# Tuning a minibinder against a Megamimivirinae nuclease

The starting design is a helical minibinder of 73 residues that lays its second helix against a nuclease from Megamimivirinae, supported by its third and fourth helices. All structures and outcomes here are computed rather than measured, so read every effect on binding as a prediction.

Target sequence: METKTCTRCKKNKKIEEFSFRSKPKAIRHEQCRACLNLYAKTYRNNNKEIIKKKQKIWYDSKGNVLKKEYDKKNLERTRQRDKNRYHTDPSYRTKKILRSRLAKVLKGEKKSKKTLEYVGMELPQLREWMEFQFDKNMTWNNQGIYWDIDHVTPCSSFDLSIEKEIYECFNWKNIRPLSKKENSNKSNKILEQDIYNHKKICREFQYNYLFGTK

Starting binder: MSIEDRLRKRVKNPLLLSAFISLVEDLKSDPELREILERKLREYGNSSSGSDSEEEREKRRLFEEIYEEIKSD

Predicted complex (target, then binder):
Amino acid sequence: METKTCTRCKKNKKIEEFSFRSKPKAIRHEQCRACLNLYAKTYRNNNKEIIKKKQKIWYDSKGNVLKKEYDKKNLERTRQRDKNRYHTDPSYRTKKILRSRLAKVLKGEKKSKKTLEYVGMELPQLREWMEFQFDKNMTWNNQGIYWDIDHVTPCSSFDLSIEKEIYECFNWKNIRPLSKKENSNKSNKILEQDIYNHKKICREFQYNYLFGTK
Amino acid sequence: MSIEDRLRKRVKNPLLLSAFISLVEDLKSDPELREILERKLREYGNSSSGSDSEEEREKRRLFEEIYEEIKSD
Repeated sequence: METKTCTRCKKNKKIEEFSFRSKPKAIRHEQCRACLNLYAKTYRNNNKEIIKKKQKIWYDSKGNVLKKEYDKKNLERTRQRDKNRYHTDPSYRTKKILRSRLAKVLKGEKKSKKTLEYVGMELPQLREWMEFQFDKNMTWNNQGIYWDIDHVTPCSSFDLSIEKEIYECFNWKNIRPLSKKENSNKSNKILEQDIYNHKKICREFQYNYLFGTK
Repeated sequence: MSIEDRLRKRVKNPLLLSAFISLVEDLKSDPELREILERKLREYGNSSSGSDSEEEREKRRLFEEIYEEIKSD
């Protein structure tokens, strides 16, 4: 059984405990694998800020360019996929049309009785419902800039070729204002906590409508 | 006929109907909320009605019916 003494820990170990420094030349490191691993871990722990700084320098010089090129290709692939889906998927097409129409109706730029029928509110009530949910940064002037209309249960969870599911998806109980930042973080996920919290907000609005206001 | 069925027949405004149905559901399902909402129903019933529209008078009648249904329950 061939053995070798580690120059760091001074232990005599089986030759397999020594990684190759040059495998083609059959040259092994003078230190055992355990000592090399400990050294690497200790170096990383003691030099976290230096390593992070070097990684940032690489990113700022070359990795940034590579990421931008990757992002551009990914964006174009997404645009082509969405274009294909618009033409081949009636539910996706209805989603795009009705979301755009609702946003314009809410701004007062378009009239659509059918859209408001899906929502289940007249326009003044719908504006009150949205205002009830505004955070401190949301205004009517920044609709489409800071915030957009969000479906708490995502439209992708519905088959919008079925009219009943259009009513469910676009009902006011499934609608909130959401900042563009938060919307990017949400993606298409169904967030059970968001649905639960939104149901409570809907209840609060309903009770204010019933009991508290002129 | 259930109070929910009576509400569906009498309330034309979808938002108002949805709010009444939600009220009835909560009154039936949560004892602590029931006590709070019964108090709110009595307070609403005691408010002035001298200049109420017909819609406001019908709403008040519906509150009374809900209150009586829940009280008997």

Below, residues numbered up to 73 are the binder's, and higher numbers are the target's. At one end of helix 2, L15 nestles among target M121, Q125, W172 and Y209. Further along, L23 meets Y207, L210 and F211, while E25 and D26 form salt bridges with R203.

## Step 1

S22 hydrogen-bonds to target R203 and Q206, D26 engages R203 and Y207, and F63 rests against L210 and F211. What follows from S to Y at position 22, D to V at 26 and F to I at 63?

Prediction: The design ranks far worse than the start, with no reliable placement on the target. Lost polar bonds may contribute, but no single mutation can be blamed.

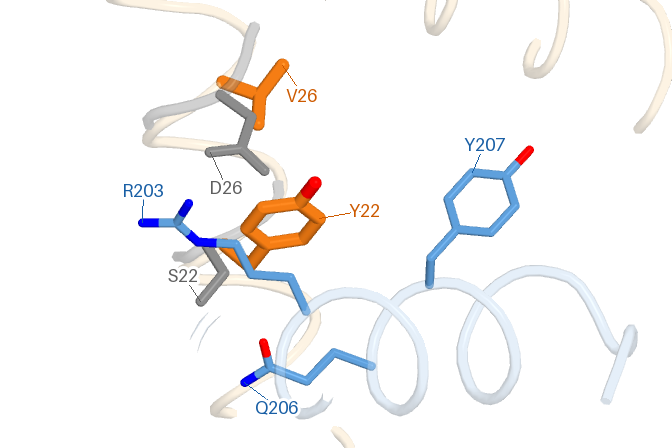
S to Y at 22 and D to V at 26 beside R203, Q206 and Y207, with old side chains gray, new ones orange and target residues blue. The close-ups each come from a single predicted structure, whose polar contacts are dashed; the text follows the consensus of the predictions, so the two can differ.

## Step 2

G45, in helix 3, has no lasting target contact. Does G to E at position 45 matter?

Prediction: It ranks worse. E45 also stays clear, and binder N13 gains a hydrogen bond to Y209, so the contacts do not explain the decline.

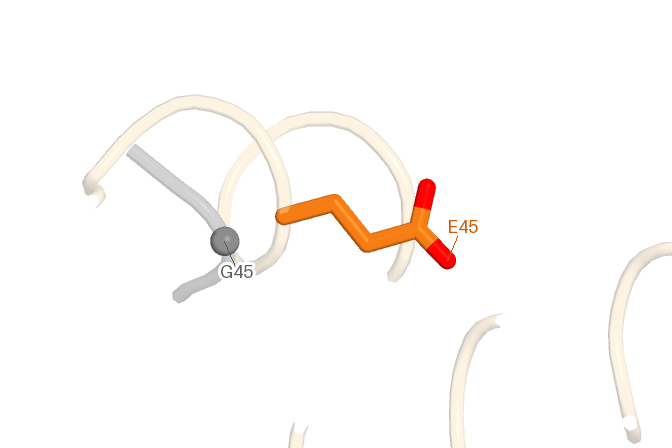
G to E at 45, with no target residue nearby.

## Step 3

A19 sits against target Q206 and L210. How does A to D at position 19 fare?

Prediction: It ranks far worse, and no dependable pose emerges. Burying a charge beside a leucine is probably costly.

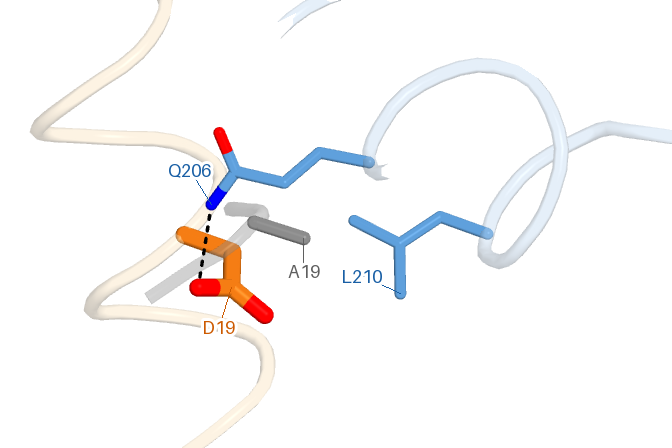
A to D at 19, with target Q206 and L210.

## Step 4

L15 touches target M121, Q125, W172 and Y209. What about L to A at position 15?

Prediction: The variant ranks far worse and cannot be placed with confidence. Alanine is likely too small to cover this largely hydrophobic patch.

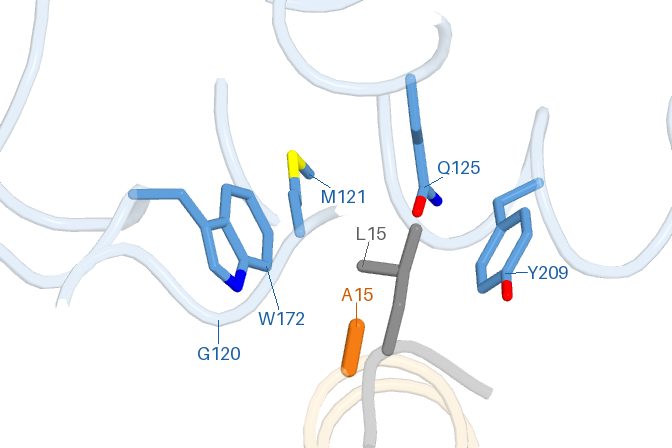
L to A at 15, with target M121, Q125, W172 and Y209.

## Step 5

S18 hydrogen-bonds to target K173 and Q206. What does S to D at position 18 do?

Prediction: It ranks better and becomes the running best. D18 keeps the bond to Q206 and forms a salt bridge with K173, so pairing opposite charges likely explains the gain.

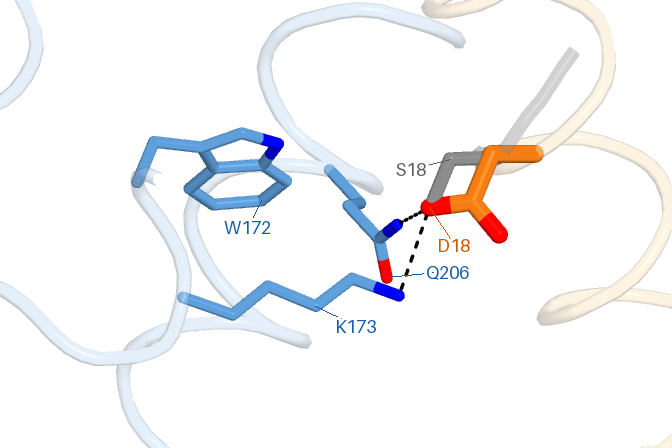
S to D at 18, with target W172, K173 and Q206.

## Step 6

In the running best, N13 grazes target Y209, L15 contacts M121, W172 and Y209, and A19 meets Q206 and L210. What comes of N to D at position 13, L to F at 15 and A to S at 19?

Prediction: The design ranks better, and all three mutations carry forward. F15 additionally reaches Q125, F205 and Q206, and its backbone hydrogen-bonds to that of G120. S19 keeps alanine's neighbours, while D13 has no stable contact. P14 now touches G120, and D18 trades its hydrogen bond to Q206 for one to W172. The aromatic ring plausibly fills the patch more fully, though its contribution is not isolated.

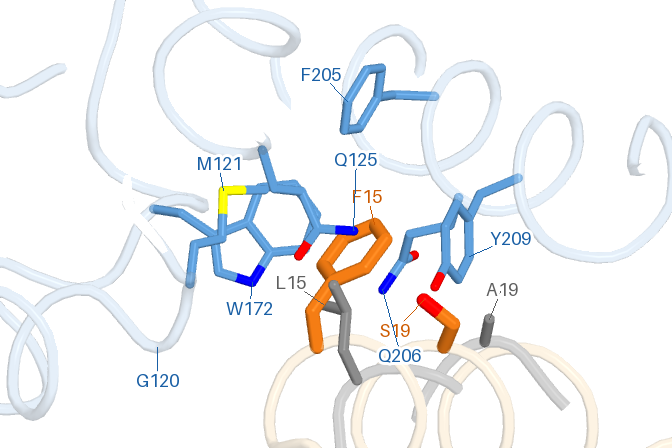
L to F at 15 and A to S at 19, with target G120, M121, W172, F205, Q206 and Y209.

## Step 7

S22 bonds to target R203, Q206 and, through backbone, Y207; E58 and L62 lie outside the interface. How do S to N at position 22, E to I at 58 and L to A at 62 fare?

Prediction: They rank about the same, so the running best stands. N22 touches the same partners but loses the hydrogen bond to R203, perhaps offset by new bonds elsewhere to Q125 and Q206.

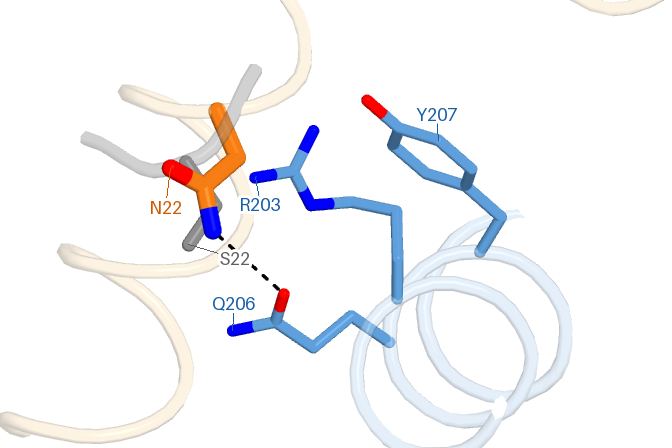
S to N at 22, with target R203, Q206 and Y207.

## Step 8

I21 belongs to helix 2 but has no regular target partner. Does I to F at position 21 change anything?

Prediction: The ranking holds about level, and the mutation is left behind. The ring finds no partner either.

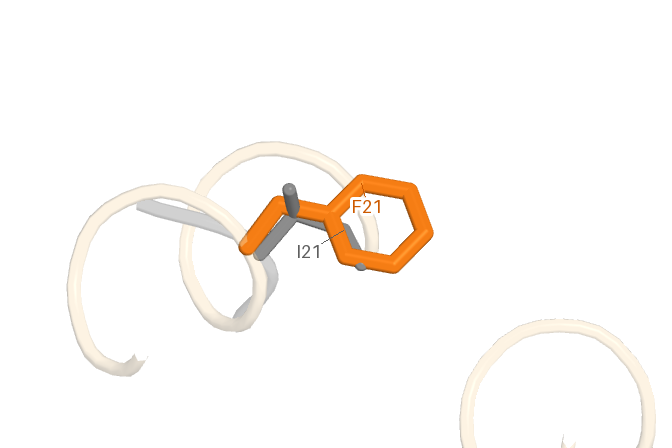
I to F at 21, with no target residue in range.

## Step 9

E69 sits off the interface in helix 4. What about E to D at position 69?

Prediction: It ranks much the same and is not kept. D69 remains uninvolved, although K59 no longer leans against target L210.

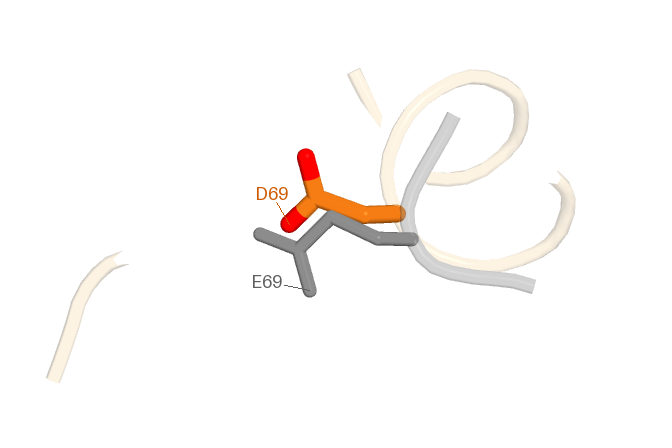
E to D at 69, with no target residue nearby.

## Step 10

R34, in helix 3, makes no persistent target contact. What does R to M at position 34 bring?

Prediction: The rank is essentially unchanged, and R34 stays. M34 does not engage, while helix 3 reshuffles its contacts with Y207 and F211, apparently an even trade.

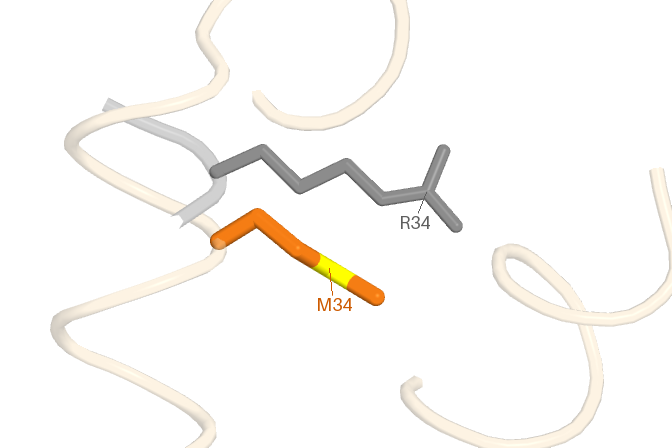
R to M at 34, with the old binder overlaid on the new pose and no target residue nearby.

## Step 11

D73 ends the binder, without a stable target contact. Does D to Q at position 73 register?

Prediction: It ranks about level and is set aside. Q73 is just as detached.

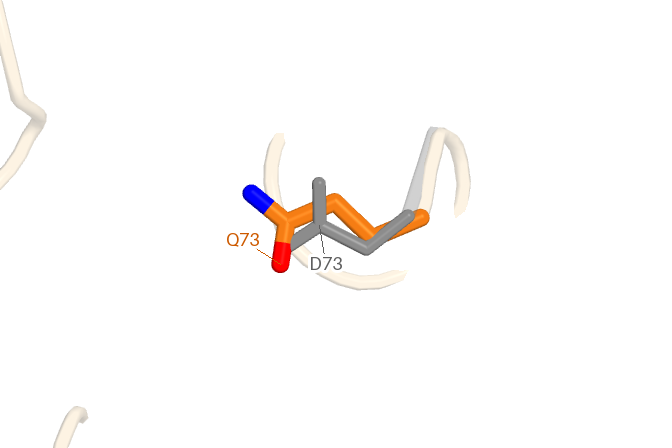
D to Q at 73, with no target residue in range.

## Step 12

D26 forms a salt bridge with target R203 and a hydrogen bond with Y207; E68 and D73 lack partners. What follows from D to E at position 26, E to R at 68 and D to E at 73?

Prediction: The combination ranks worse. E26 retains both bonds, but S22 loses its hold on R203 and Y207. The longer acid may disturb this network, though the other mutations could contribute.

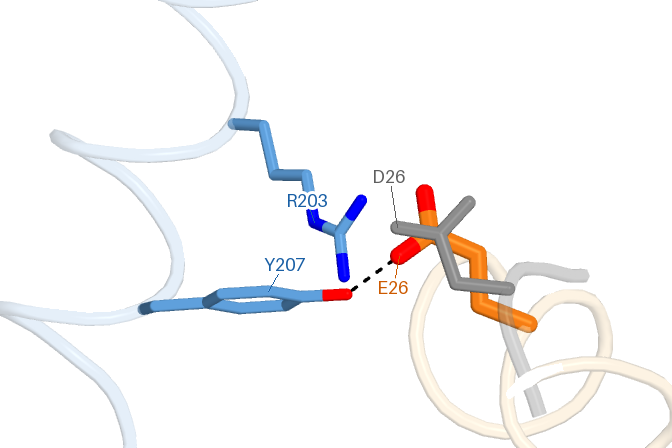
D to E at 26, with target R203 and Y207.

## Step 13

L23 presses against target Y207 and L210. How does L to V at position 23 fare?

Prediction: It ranks far worse. V23 only brushes those residues, S22 loses its backbone bond with Y207, and K59 lets go of L210. Valine seems too short, and its branching also suits helices less well.

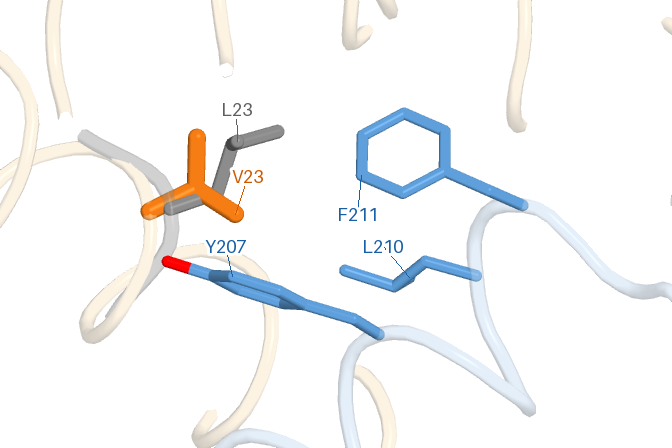
L to V at 23, with target Y207, L210 and F211.

## Step 14

S19 lies against target Q206 and L210. What happens with S to F at position 19?

Prediction: The design ranks far worse. F19 adds contact with Y207, but the binder shifts, gaining bonds to Y196 while parting P14 from G120 and breaking D18's bond to W172. The ring probably lacks room.

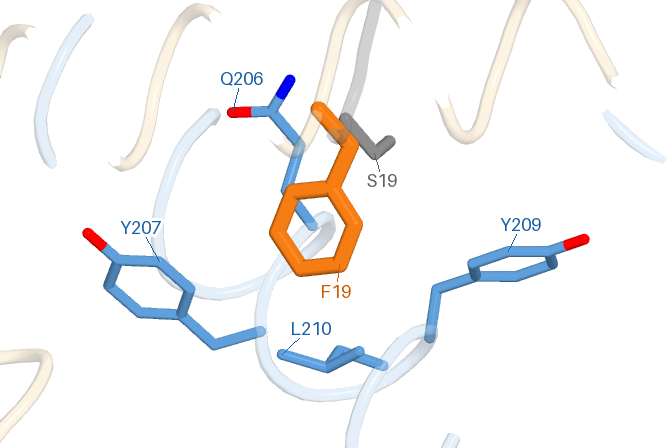
S to F at 19, with target Q206, Y207, Y209 and L210.

## Step 15

Starting again from S19 beside Q206 and L210, what about S to Y at position 19?

Prediction: This too ranks far worse. In a displaced pose, Y19 meets W172 and Y209, while F15 loses F205 and Q206. Bulk again looks like the problem.

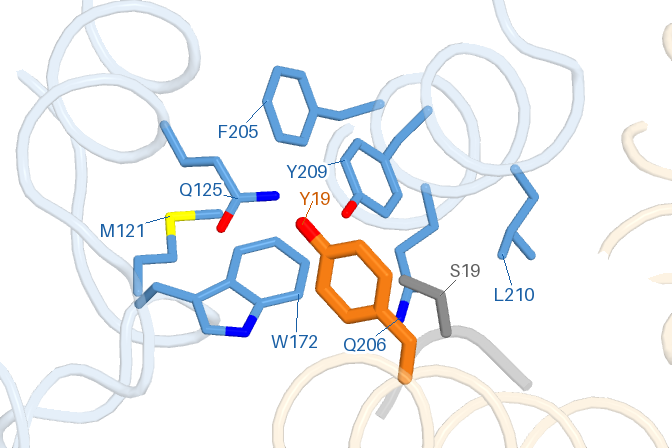
S to Y at 19, with target W172, F205, Q206, Y209 and L210.

## Step 16

D18 bonds to target W172 and K173, S22 to R203, Q206 and Y207, and K59 to the backbone of L210. What comes of D to F at position 18, S to D at 22 and K to R at 59?

Prediction: Together they rank worse. F18 merely skims Q206, D22 pairs with K173 and R203, and R59 keeps the backbone bond. E25 loses its bridge to R203. The relocated acid may not make up for D18, but the effects cannot be separated.

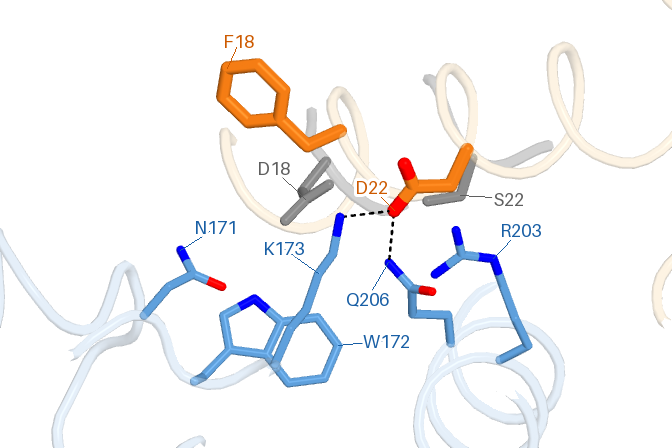
D to F at 18 and S to D at 22, with target W172, K173, R203 and Q206.

## Step 17

D52 occupies a loop with no sustained target contact. What does D to L at position 52 do?

Prediction: It ranks roughly even and is not adopted. L52 finds no lasting partner either.

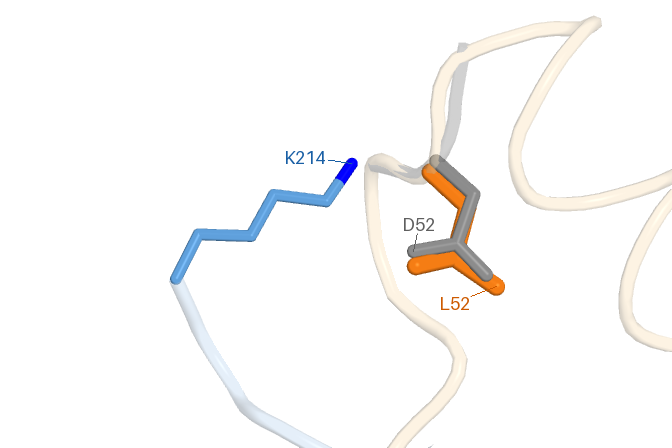
D to L at 52, with target K214.

## Step 18

F15 fills the patch around target W172, D18 pairs with K173, and S22 bonds to R203, Q206 and Y207. How do F to T at position 15, D to Y at 18 and S to T at 22 fare?

Prediction: They rank far worse, leaving no trustworthy pose. Removing both a large hydrophobic group and a salt bridge is a plausible cause.

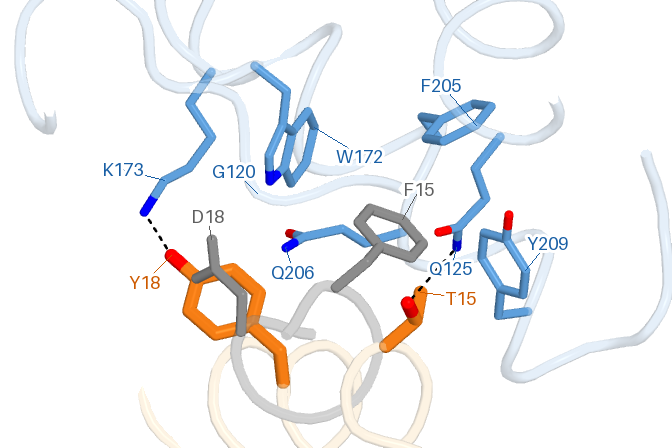
F to T at 15 and D to Y at 18, with target W172, K173, F205 and Y209.

## What this target wants

The overall best is the design from step 6, carrying D13, F15, D18 and S19. It ranks far better than the start, with a confidently predicted interface.

Final binder: MSIEDRLRKRVKDPFLLDSFISLVEDLKSDPELREILERKLREYGNSSSGSDSEEEREKRRLFEEIYEEIKSD

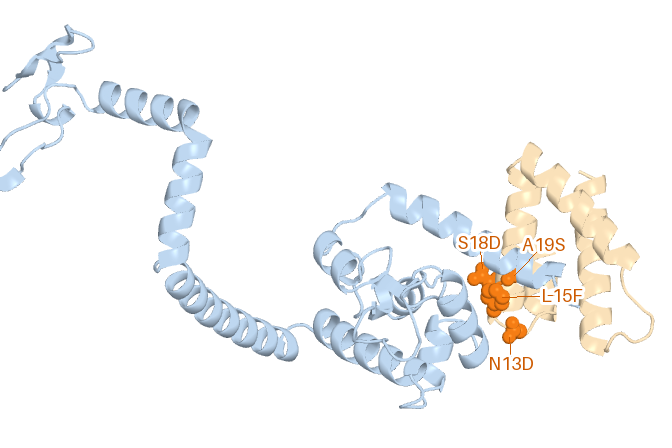
The final complex, with the target pale blue, the binder pale orange and side chains changed from the start as orange spheres.

The predictions favor an interface carried by binder helix 2. Position 15 suits a large hydrophobic side chain among target M121, W172, F205 and Y209, and position 18 an acid facing K173. Position 19 does best small and uncharged, while position 23 benefits from leucine's reach toward Y207 and L210. The best design also keeps S22, E25 and D26 around R203, with helices 3 and 4 covering L210 and F211.

The predictions argue against shrinking positions 15 or 23, or placing an acid or an aromatic ring at 19. Mutations away from the interface mostly change little, though position 45 shows that they are not always harmless.